# Mutating a minibinder against an LXG domain-containing protein

The target was an LXG domain-containing protein from Vagococcus martis, possibly a single domain of it.

Target sequence: MGGSTFYLKWYQSTNLQDEDMDNLVFGYYLLNQVEEQLKVAEKDDSKKTEENIHSLALKISTYSSKSGSDRGTKESQVLLNRYYSRLGQFGVNVAAENFNNIKSNIGEYQEDIKNIKSVQKQALEYYKINEDSLKQKK

Starting binder: SSEEVVSILEILLELVKETKDKKELEALGAESYEYIVPVVKKIDPKDKNFEKITRTILQIIKHVQKRITGNPILQEGASKILELLQEKNN

Modelled complex:
């Protein structure tokens, strides 16, 4: 009995091979990219920078809105849903906003990214995903 | 025409912002998303109003999501619209 219960919970926690893992990894790369573009936007008014930020934000909102929230343990569902919710709201907020307002409030968006990265790190640690491995997959 | 679409979307946005009752906002959000889906499917990315239509749609989604959470119909509708917008933005 104890071994079977342990195996089932272990199996659930280690078989992240579906949409949740893809979204978690993809969100990591997209968030880093939009953070980089916001740093560029501090000193650059170009149309290209505006288009990059809009495109990245839209991608972020699209992928986070599709997240599977009912898989795994209750703890993992709460953690992933908190991450996806914050990431998705950030994506829609940025995508819906004109560039001048983004630049005028850039510090607030940068702080949002910092807070989302904190939740993202918790999710990566929960699923035992090594961040160094993600950097290698670029 | 795309000018008529802009006018309708702007009215929907104002209604979303003005609606106080949560249940009324849920119904308005669902109706708005039903209108928006075919708009996004049909809009030409080179249309002079493409950026304004896109931004107004995203603002509607933003204001609905700000006040309505945990509604699967609205979540599915927003996800579909966002996916369609991403396709047009490529």
């Amino acid at each position: 009995m104890g071994g079977s219960t342990f195996y089932l919970k272990w199996y659930q926690s280690t078989n992240l091979q579906d949409e949740d893992m893809d979204n978690l990894v993809f969100g990591y790369y997209l968030l880093n990219q939009v953070e980089e573009q916001l740093k560029v936007a501090e000193k650059d008014d170009s149309k290209k920078t505006e288009e990059n930020i809009h495109s990245l934000a839209l991608k972020i909102s699209t992928y986070s809105s599709k997240s599977g929230s009912d898989r795994g343990t209750k703890e993992s569902q709460v953690l992933l849903n908190r991450y996806y919710s914050r990431l998705g709201q950030f994506g829609v907020n940025v995508a819906a906003e004109n560039f001048n307002n983004i630049k005028s409030n850039i510090g607030e968006y940068q702080e949002d990214i910092k807070n989302i990265k904190s939740v993202q790190k918790q999710a990566l640690e929960y699923y035992k995903i090594n961040e160094d491995s993600l950097k290698q997959k670029k | 025409s795309s000018e008529e679409v802009v006018s309708i979307l702007e009215i929907l946005l104002e209604l979303v912002k003005e609606t106080k009752d949560k249940k009324e906002l849920e119904a308005l959000g669902a109706e708005s998303y039903e209108y928006i889906v075919p708009v996004v499917k049909k809009i030409d990315p080179k249309d002079k109003n493409f950026e304004k239509i896109t931004r107004t749609i995203l603002q509607i989604i933003k204001h609905v999501q700000k006040r309505i959470t945990g509604n699967p119909i609205l979540q599915e509708g927003a996800s579909k619209i966002l996916e369609l917008l991403q396709e047009k933005n490529n």

All structures and binding outcomes here came from computation, not experiment.

## Step 1: Leu82Gln

Leu82Gln, in binder helix 4, ranked far worse than the starting design, which remained the template. Leu82 had packed against target Ser61 and Val92 and made a backbone hydrogen bond to target Thr62. The mutant could not be placed confidently on the target, possibly because a polar amide suited the greasy valine poorly.

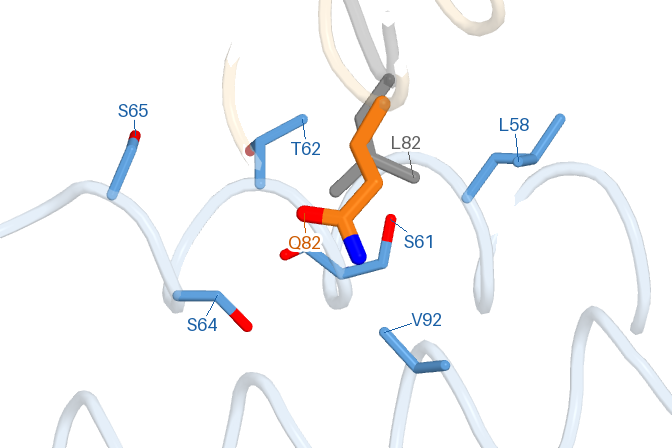
Leu82Gln, with the old side chain in gray, the new in orange, and target residues including Ser61, Thr62 and Val92 in blue. These views use one predicted model apiece and draw its polar contacts as dashes; the text goes by what most predictions agree on, which may be fewer bonds.

## Step 2: Gln59Lys + Asn89Thr

Gln59Lys + Asn89Thr was predicted to impair binding severely. In the template, Gln59 on helix 3 rested against target Ala96, and Asn89 on helix 4 against target Leu58. No reliable pose emerged, and this step alone could not separate the two mutations.

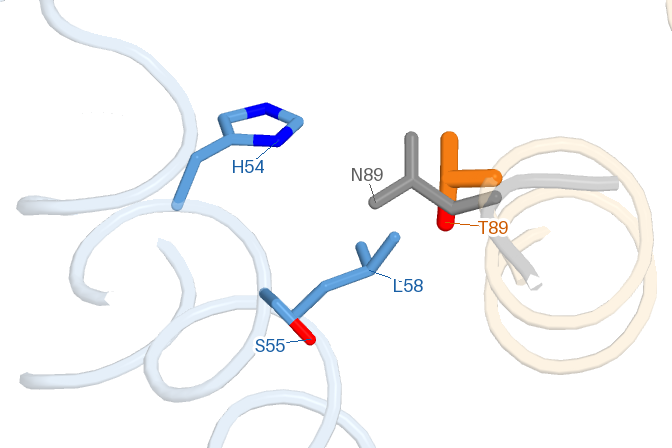
Asn89Thr beside target His54, Ser55 and Leu58.

## Step 3: Lys80Glu

Lys80Glu ranked better and became the template. Neither side chain at this helix 4 position kept a steady contact with the target, so direct contacts did not explain the gain. The charge reversal may have acted through longer-range electrostatics or on the helix itself.

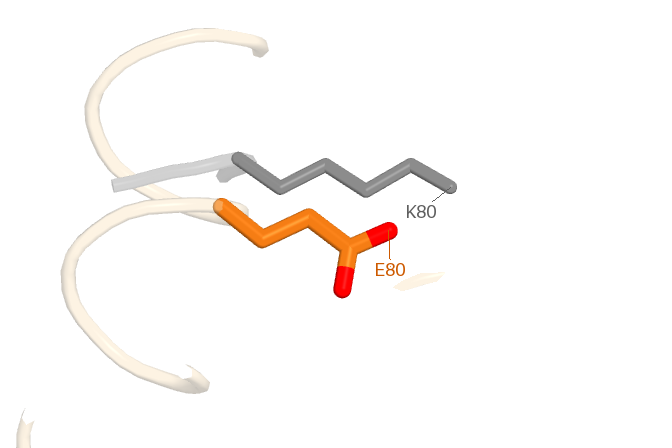
Lys80Glu, with no target residue near enough to draw.

## Step 4: Gln65Asn + Leu85Tyr

Gln65Asn + Leu85Tyr was expected to reduce affinity greatly. Gln65 on helix 3 had grazed target Ser64, Gln89 and Val92, and Leu85 on helix 4 had brushed target Leu58. Asn65 hydrogen-bonded to target Gln89 and Asn93, while Tyr85 made no lasting contact. The binder also sat differently, so the new bonds belonged to another arrangement rather than adding to the old one.

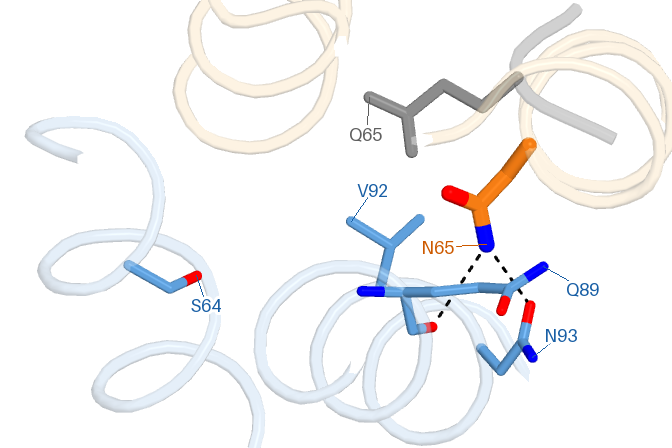
Gln65Asn among target Ser64, Gln89, Val92 and Asn93.

## Step 5: Arg55His + Ser79Gln

With Arg55His + Ser79Gln, the design ranked far worse. Arg55 on helix 3 had reached a target loop, bonding to the backbone of its Glu97 and leaning on its Asn98, while Ser79 on helix 4 lay against target Ser65. The mutant's placement was uncertain; either histidine's shorter reach or glutamine's added bulk could have been responsible.

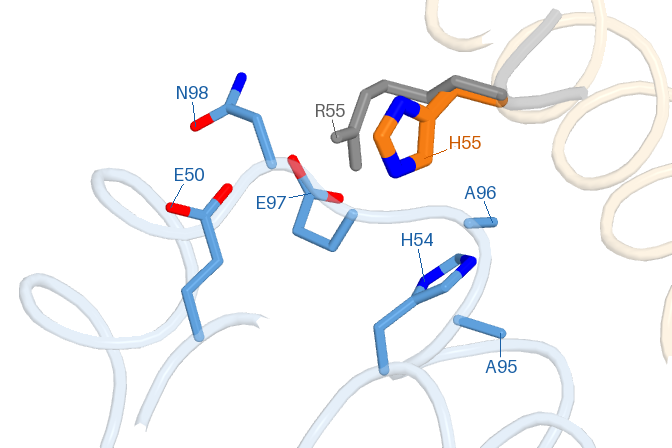
Arg55His near target Ala95, Ala96, Glu97 and Asn98.

## Step 6: Gln59Lys

Gln59Lys alone ranked far worse. In this template, Gln59 packed against target Ala96 and hydrogen-bonded to its backbone and to target Glu97. Lysine yielded no dependable pose despite the acid nearby, suggesting that amide geometry mattered more than opposite charge. This mutation may also have sufficed for the loss in step 2.

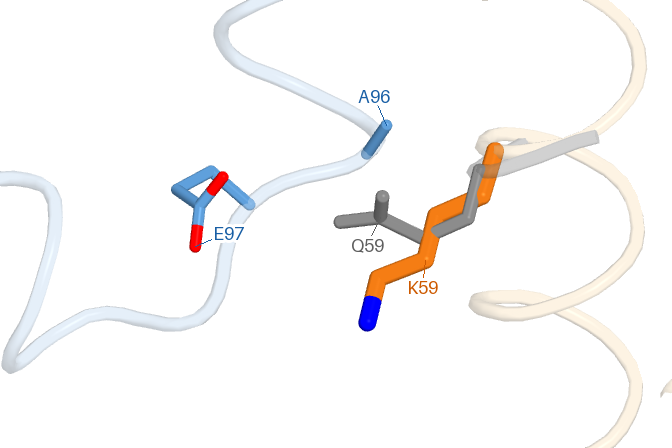
Gln59Lys beside target Ala96 and Glu97.

## Step 7: Leu58Val + Leu82Ala

A large drop in affinity was predicted for Leu58Val + Leu82Ala. Binder Leu58 on helix 3 had covered target Leu58, Ala95 and Ala96, and binder Leu82 had met target Ser61 and Val92. Shortening both left no convincing pose, probably by removing too much hydrophobic packing.

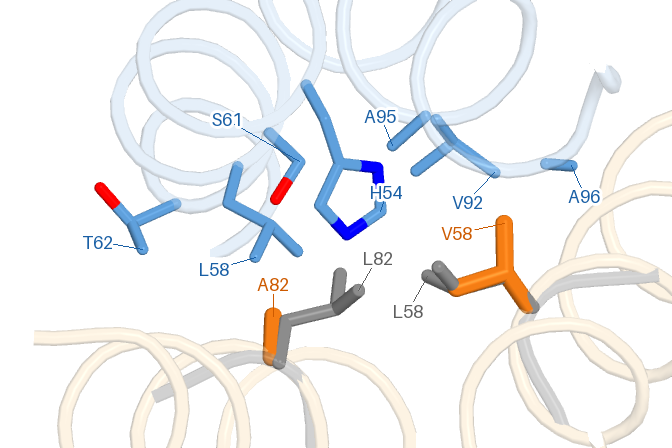
Leu58Val + Leu82Ala laid onto the template's pose, near target Leu58, Ser61, Val92, Ala95 and Ala96.

## Step 8: Lys62Gln

Lys62Gln, on helix 3, was predicted to impair binding. Lys62 had lain against target Ala96 and formed a salt bridge with target Glu97. Glutamine instead touched target Val92 and hydrogen-bonded to target Asn93, while binder Gln59 lost its hold on target Ala96. The neutral contacts apparently could not replace the charge pair and the grip on the loop.

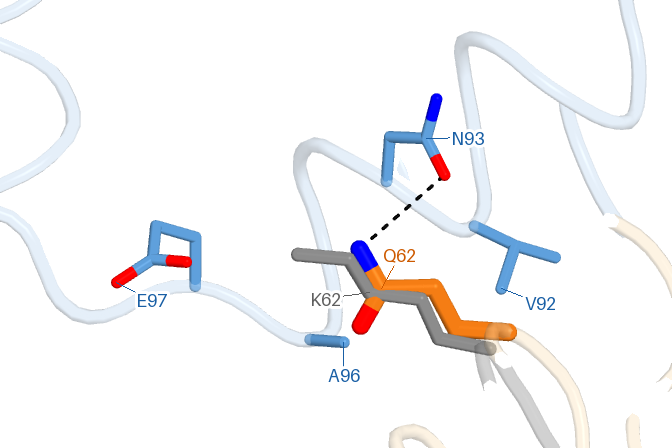
Lys62Gln with target Val92, Asn93, Ala96 and Glu97.

## Step 9: Glu76Lys + Gln86Asn

Glu76Lys + Gln86Asn, both on helix 4, was expected to enhance affinity and was carried forward. Gln86 had packed against target Leu58 and Lys59; the shorter Asn86 hydrogen-bonded to the backbone of both and still touched that leucine. Binder position 76 had no steady contact before or after. The new bonds offered a plausible explanation, but neither mutation was tested alone.

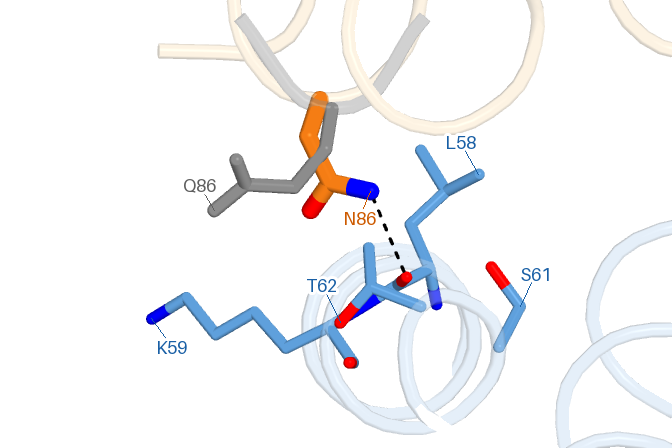
Gln86Asn facing target Leu58, Lys59, Ser61 and Thr62.

## Step 10: Asn86Leu

Asn86Leu ranked worse than the new template. Leucine packed against target Leu58, Lys59 and Thr62 but could not form asparagine's hydrogen bonds to the target backbone. Since the two side chains are similar in size, the result suggested that polarity was useful here.

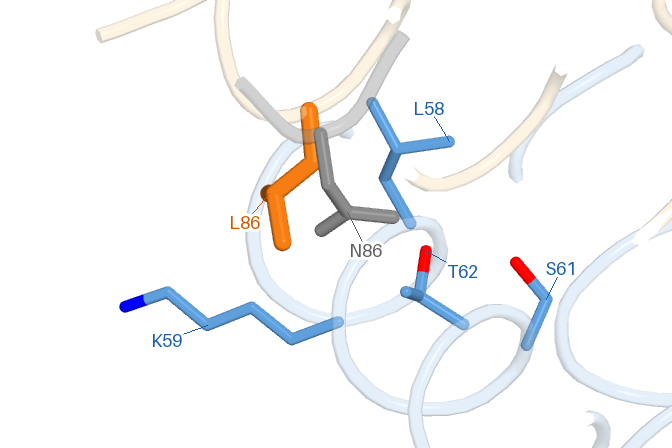
Asn86Leu beside target Leu58, Lys59, Ser61 and Thr62.

## Step 11: Gln75Met + Ala78Lys

Gln75Met + Ala78Lys was predicted to improve binding and joined the template. Neither helix 4 position had made a steady contact, and afterward only Lys78 grazed the target, at its Ser64. Elsewhere, binder Gln65 gained packing against target Gln89 and Val92 and a hydrogen bond to target Asn93. The benefit may therefore have been indirect, and could not be assigned to either mutation.

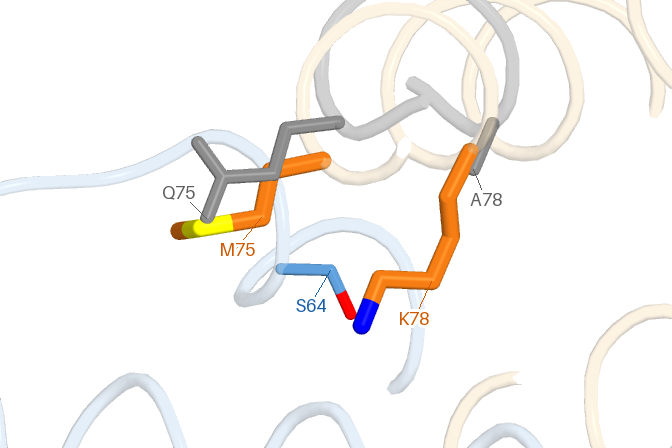
Gln75Met + Ala78Lys with target Ser64.

## Step 12: Glu83Gln + Asn86Thr

The helix 4 pair Glu83Gln + Asn86Thr ranked worse. Gln83 preserved glutamate's packing against target Thr62 and hydrogen bond to target Ser65. Asn86 had by now been resting on target Lys59 and Thr62; threonine kept the latter contact and bonded to the backbone of target Leu58. Binder Ser79 lost its bond to the backbone of target Ser64, which may have contributed.

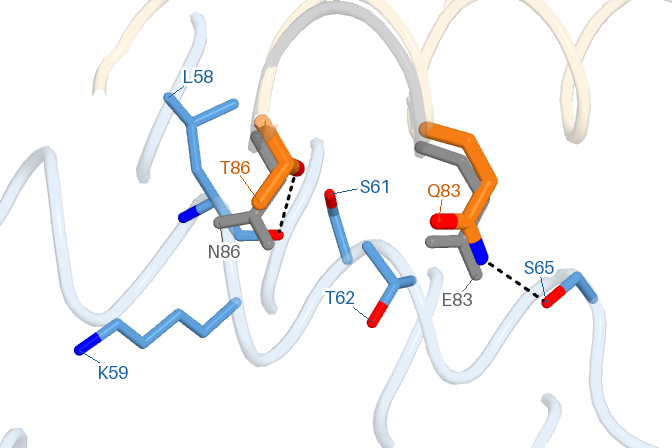
Glu83Gln + Asn86Thr along target Leu58, Lys59, Thr62 and Ser65.

## Step 13: Gln59Ser

Gln59Ser was expected to reduce affinity. Serine only brushed target Ala96, seemingly too short for glutamine's hydrogen bonds to the loop. Binder Lys62 also slipped off target Ala96, and binder Gln65 lost packing with target Gln89 and its bond to target Asn93. New contact between binder Asn86 and target Leu58 did not compensate.

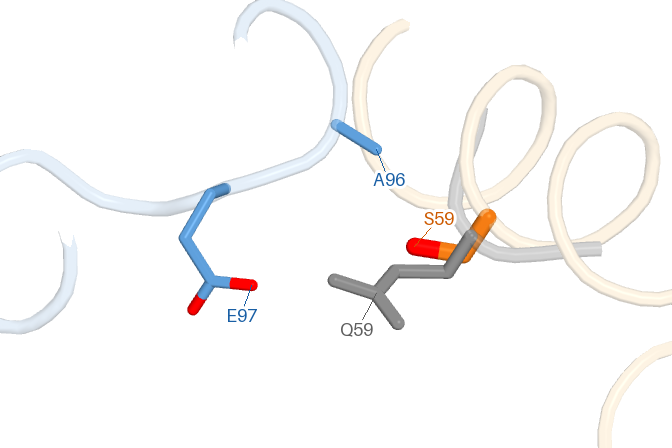
Gln59Ser next to target Ala96 and Glu97.

## Step 14: Glu51Val + Ile61Met

Glu51Val + Ile61Met, on helix 3, ranked far worse. Valine removed a negative charge near target Glu50 and packed against target His54, but Met61 lost isoleucine's contact with target Val92. Binder Arg55 traded its bond to the backbone of target Ala95 for a salt bridge with target Glu50. Binder Leu58 parted from target Leu58, and binder Gln59 lost its bond to target Glu97. These losses apparently outweighed the new polar contacts.

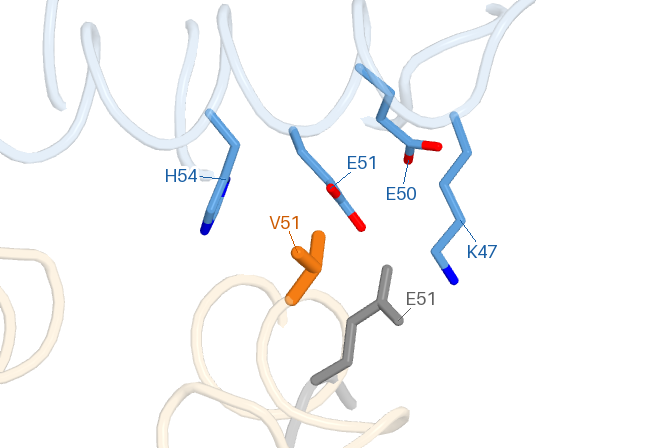
Glu51Val near target Lys47, Glu50 and His54.

## Step 15: Glu83Lys + Asn89Lys

Weaker binding was predicted for Glu83Lys + Asn89Lys. Lys83 gave up glutamate's contacts with target Thr62 and Ser65. Lys89 stayed against target Leu58 and reached target His54, but lacked asparagine's hydrogen bond to target Ser55. Binder Ser79 also lost its bond to target Ser64, so helix 4 seemed less well anchored, although binder Asn86 gained a bond to the target backbone.

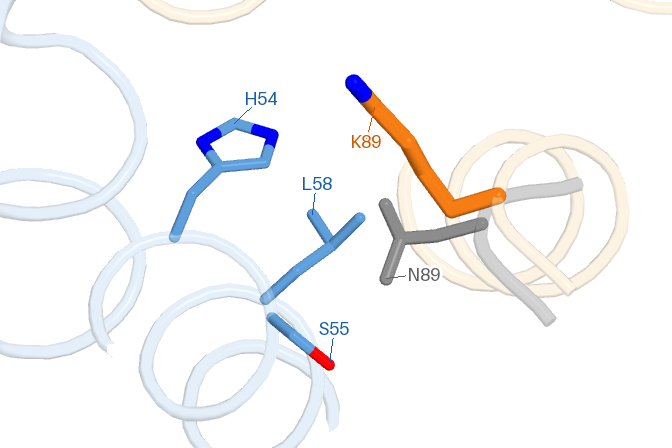
Asn89Lys beside target His54, Ser55 and Leu58.

## Step 16: Leu58Phe + Glu83Leu

Leu58Phe + Glu83Leu was predicted to impair binding sharply. Phe58 kept leucine's partners and added target Val92, while Leu83 touched target Thr62 but could not bond to target Ser65. Binder Arg55, Gln59 and Gln65 lost hydrogen bonds to target Ala95, Glu97 and Asn93, respectively. The larger ring may have displaced helix 3, though its effect was not isolated.

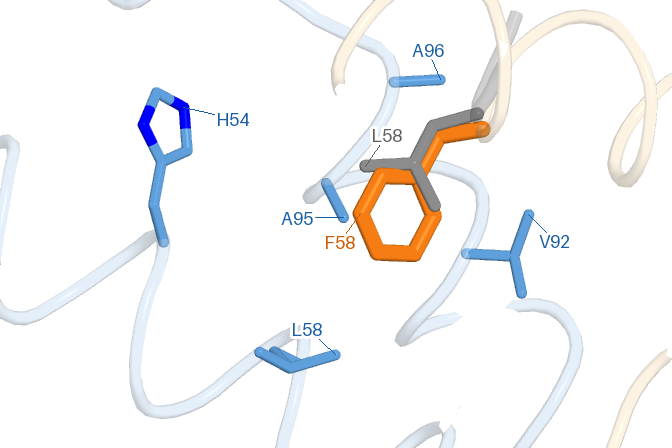
Leu58Phe among target His54, Leu58, Val92, Ala95 and Ala96.

## Step 17: Ser79Arg

Ser79Arg ranked worse. Arginine still lay against target Ser65 but lost serine's hydrogen bond to the backbone of target Ser64. A small hydroxyl probably fitted this close approach better than a long side chain, consistent with the Ser79Gln pair in step 5.

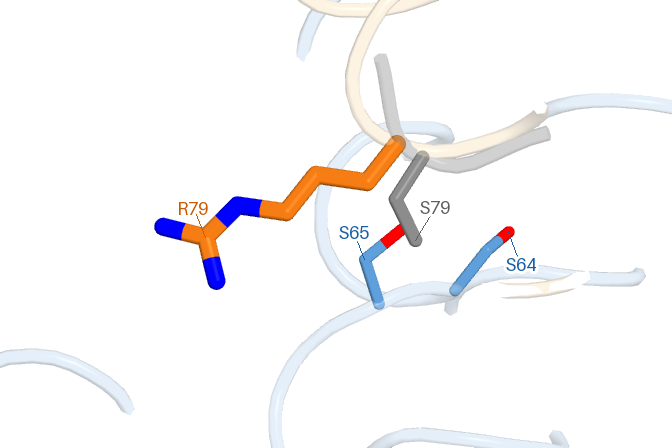
Ser79Arg beside target Ser64 and Ser65.

## Step 18: Glu51Arg + Leu82Ile

Glu51Arg + Leu82Ile was expected to reduce affinity. Arg51 turned the like-charge pairing with target Glu50 into a salt bridge, while Ile82 kept target Ser61 but exchanged target Val92 for Thr62. Binder Lys78 and Asn86 gained contacts, whereas Arg55 and Gln65 lost bonds to target Ala95 and Asn93, respectively. Isoleucine's branching may have fitted poorly, or Arg51 may have disturbed helix 3.

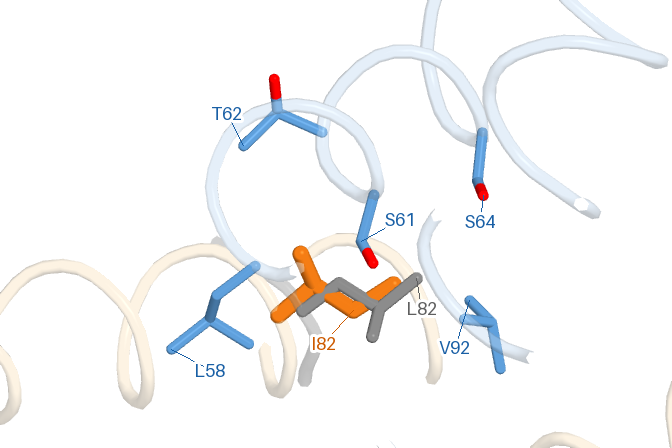
Leu82Ile near target Ser61, Thr62 and Val92.

## Step 19: Glu51Lys + Asn86Gly

Glu51Lys + Asn86Gly ranked far worse. Glu51 had sat near target Glu50, and Asn86 against target Lys59 and Thr62, but the mutant gave no trustworthy pose for comparison. Glycine removed a contacting side chain and may have loosened helix 4; a cost from lysine could not be excluded.

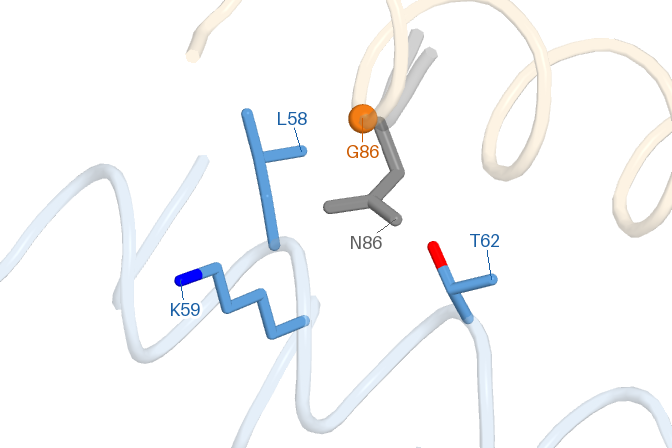
Asn86Gly facing target Leu58, Lys59 and Thr62.

## The final template

The best design carried Gln75Met + Glu76Lys + Ala78Lys + Lys80Glu + Gln86Asn. It ranked far better than the start, and its interface was predicted with confidence.

Final binder: SSEEVVSILEILLELVKETKDKKELEALGAESYEYIVPVVKKIDPKDKNFEKITRTILQIIKHVQKRITGNPILMKGKSEILELLNEKNN

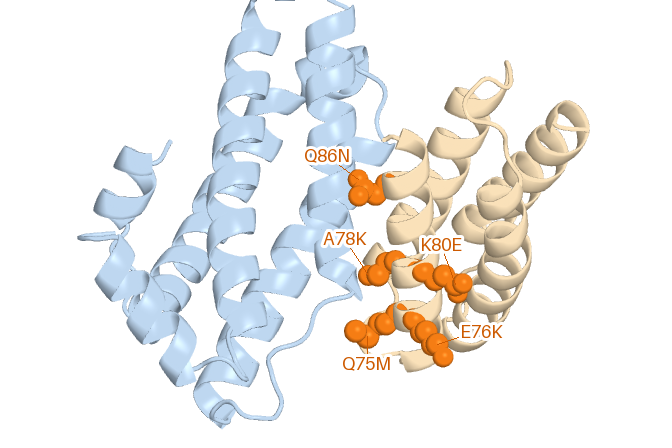
The final complex, with the target pale blue, the binder pale orange and the mutated side chains as orange spheres.

## What the predictions favored

The predictions favored an aliphatic center: binder Leu58 against target Leu58, Ala95 and Ala96, with binder Ile61 and Leu82 against target Val92.

On helix 3, they favored long polar side chains. Arg55 and Gln59 hydrogen-bonded to the target stretch from Ala95 to Glu97, Lys62 paired with target Glu97, and Gln65 engaged target Gln89 and Asn93. On helix 4, mostly shorter polar residues were preferred: Ser79 at target Ser64, Glu83 at target Ser65, Asn86 at target Lys59 and Thr62, and Asn89 at target Ser55. Apart from Gln86Asn, the retained mutations lay at positions with little or no target contact.

The predictions argued against reshaping the central hydrophobic residues, replacing binder Gln59, neutralizing Lys62, enlarging Ser79 or making Asn86 nonpolar, though several of these changes were tested only in pairs. No pair that removed the like charge at binder Glu51 ranked better, and a new contact often came with the loss of established ones elsewhere.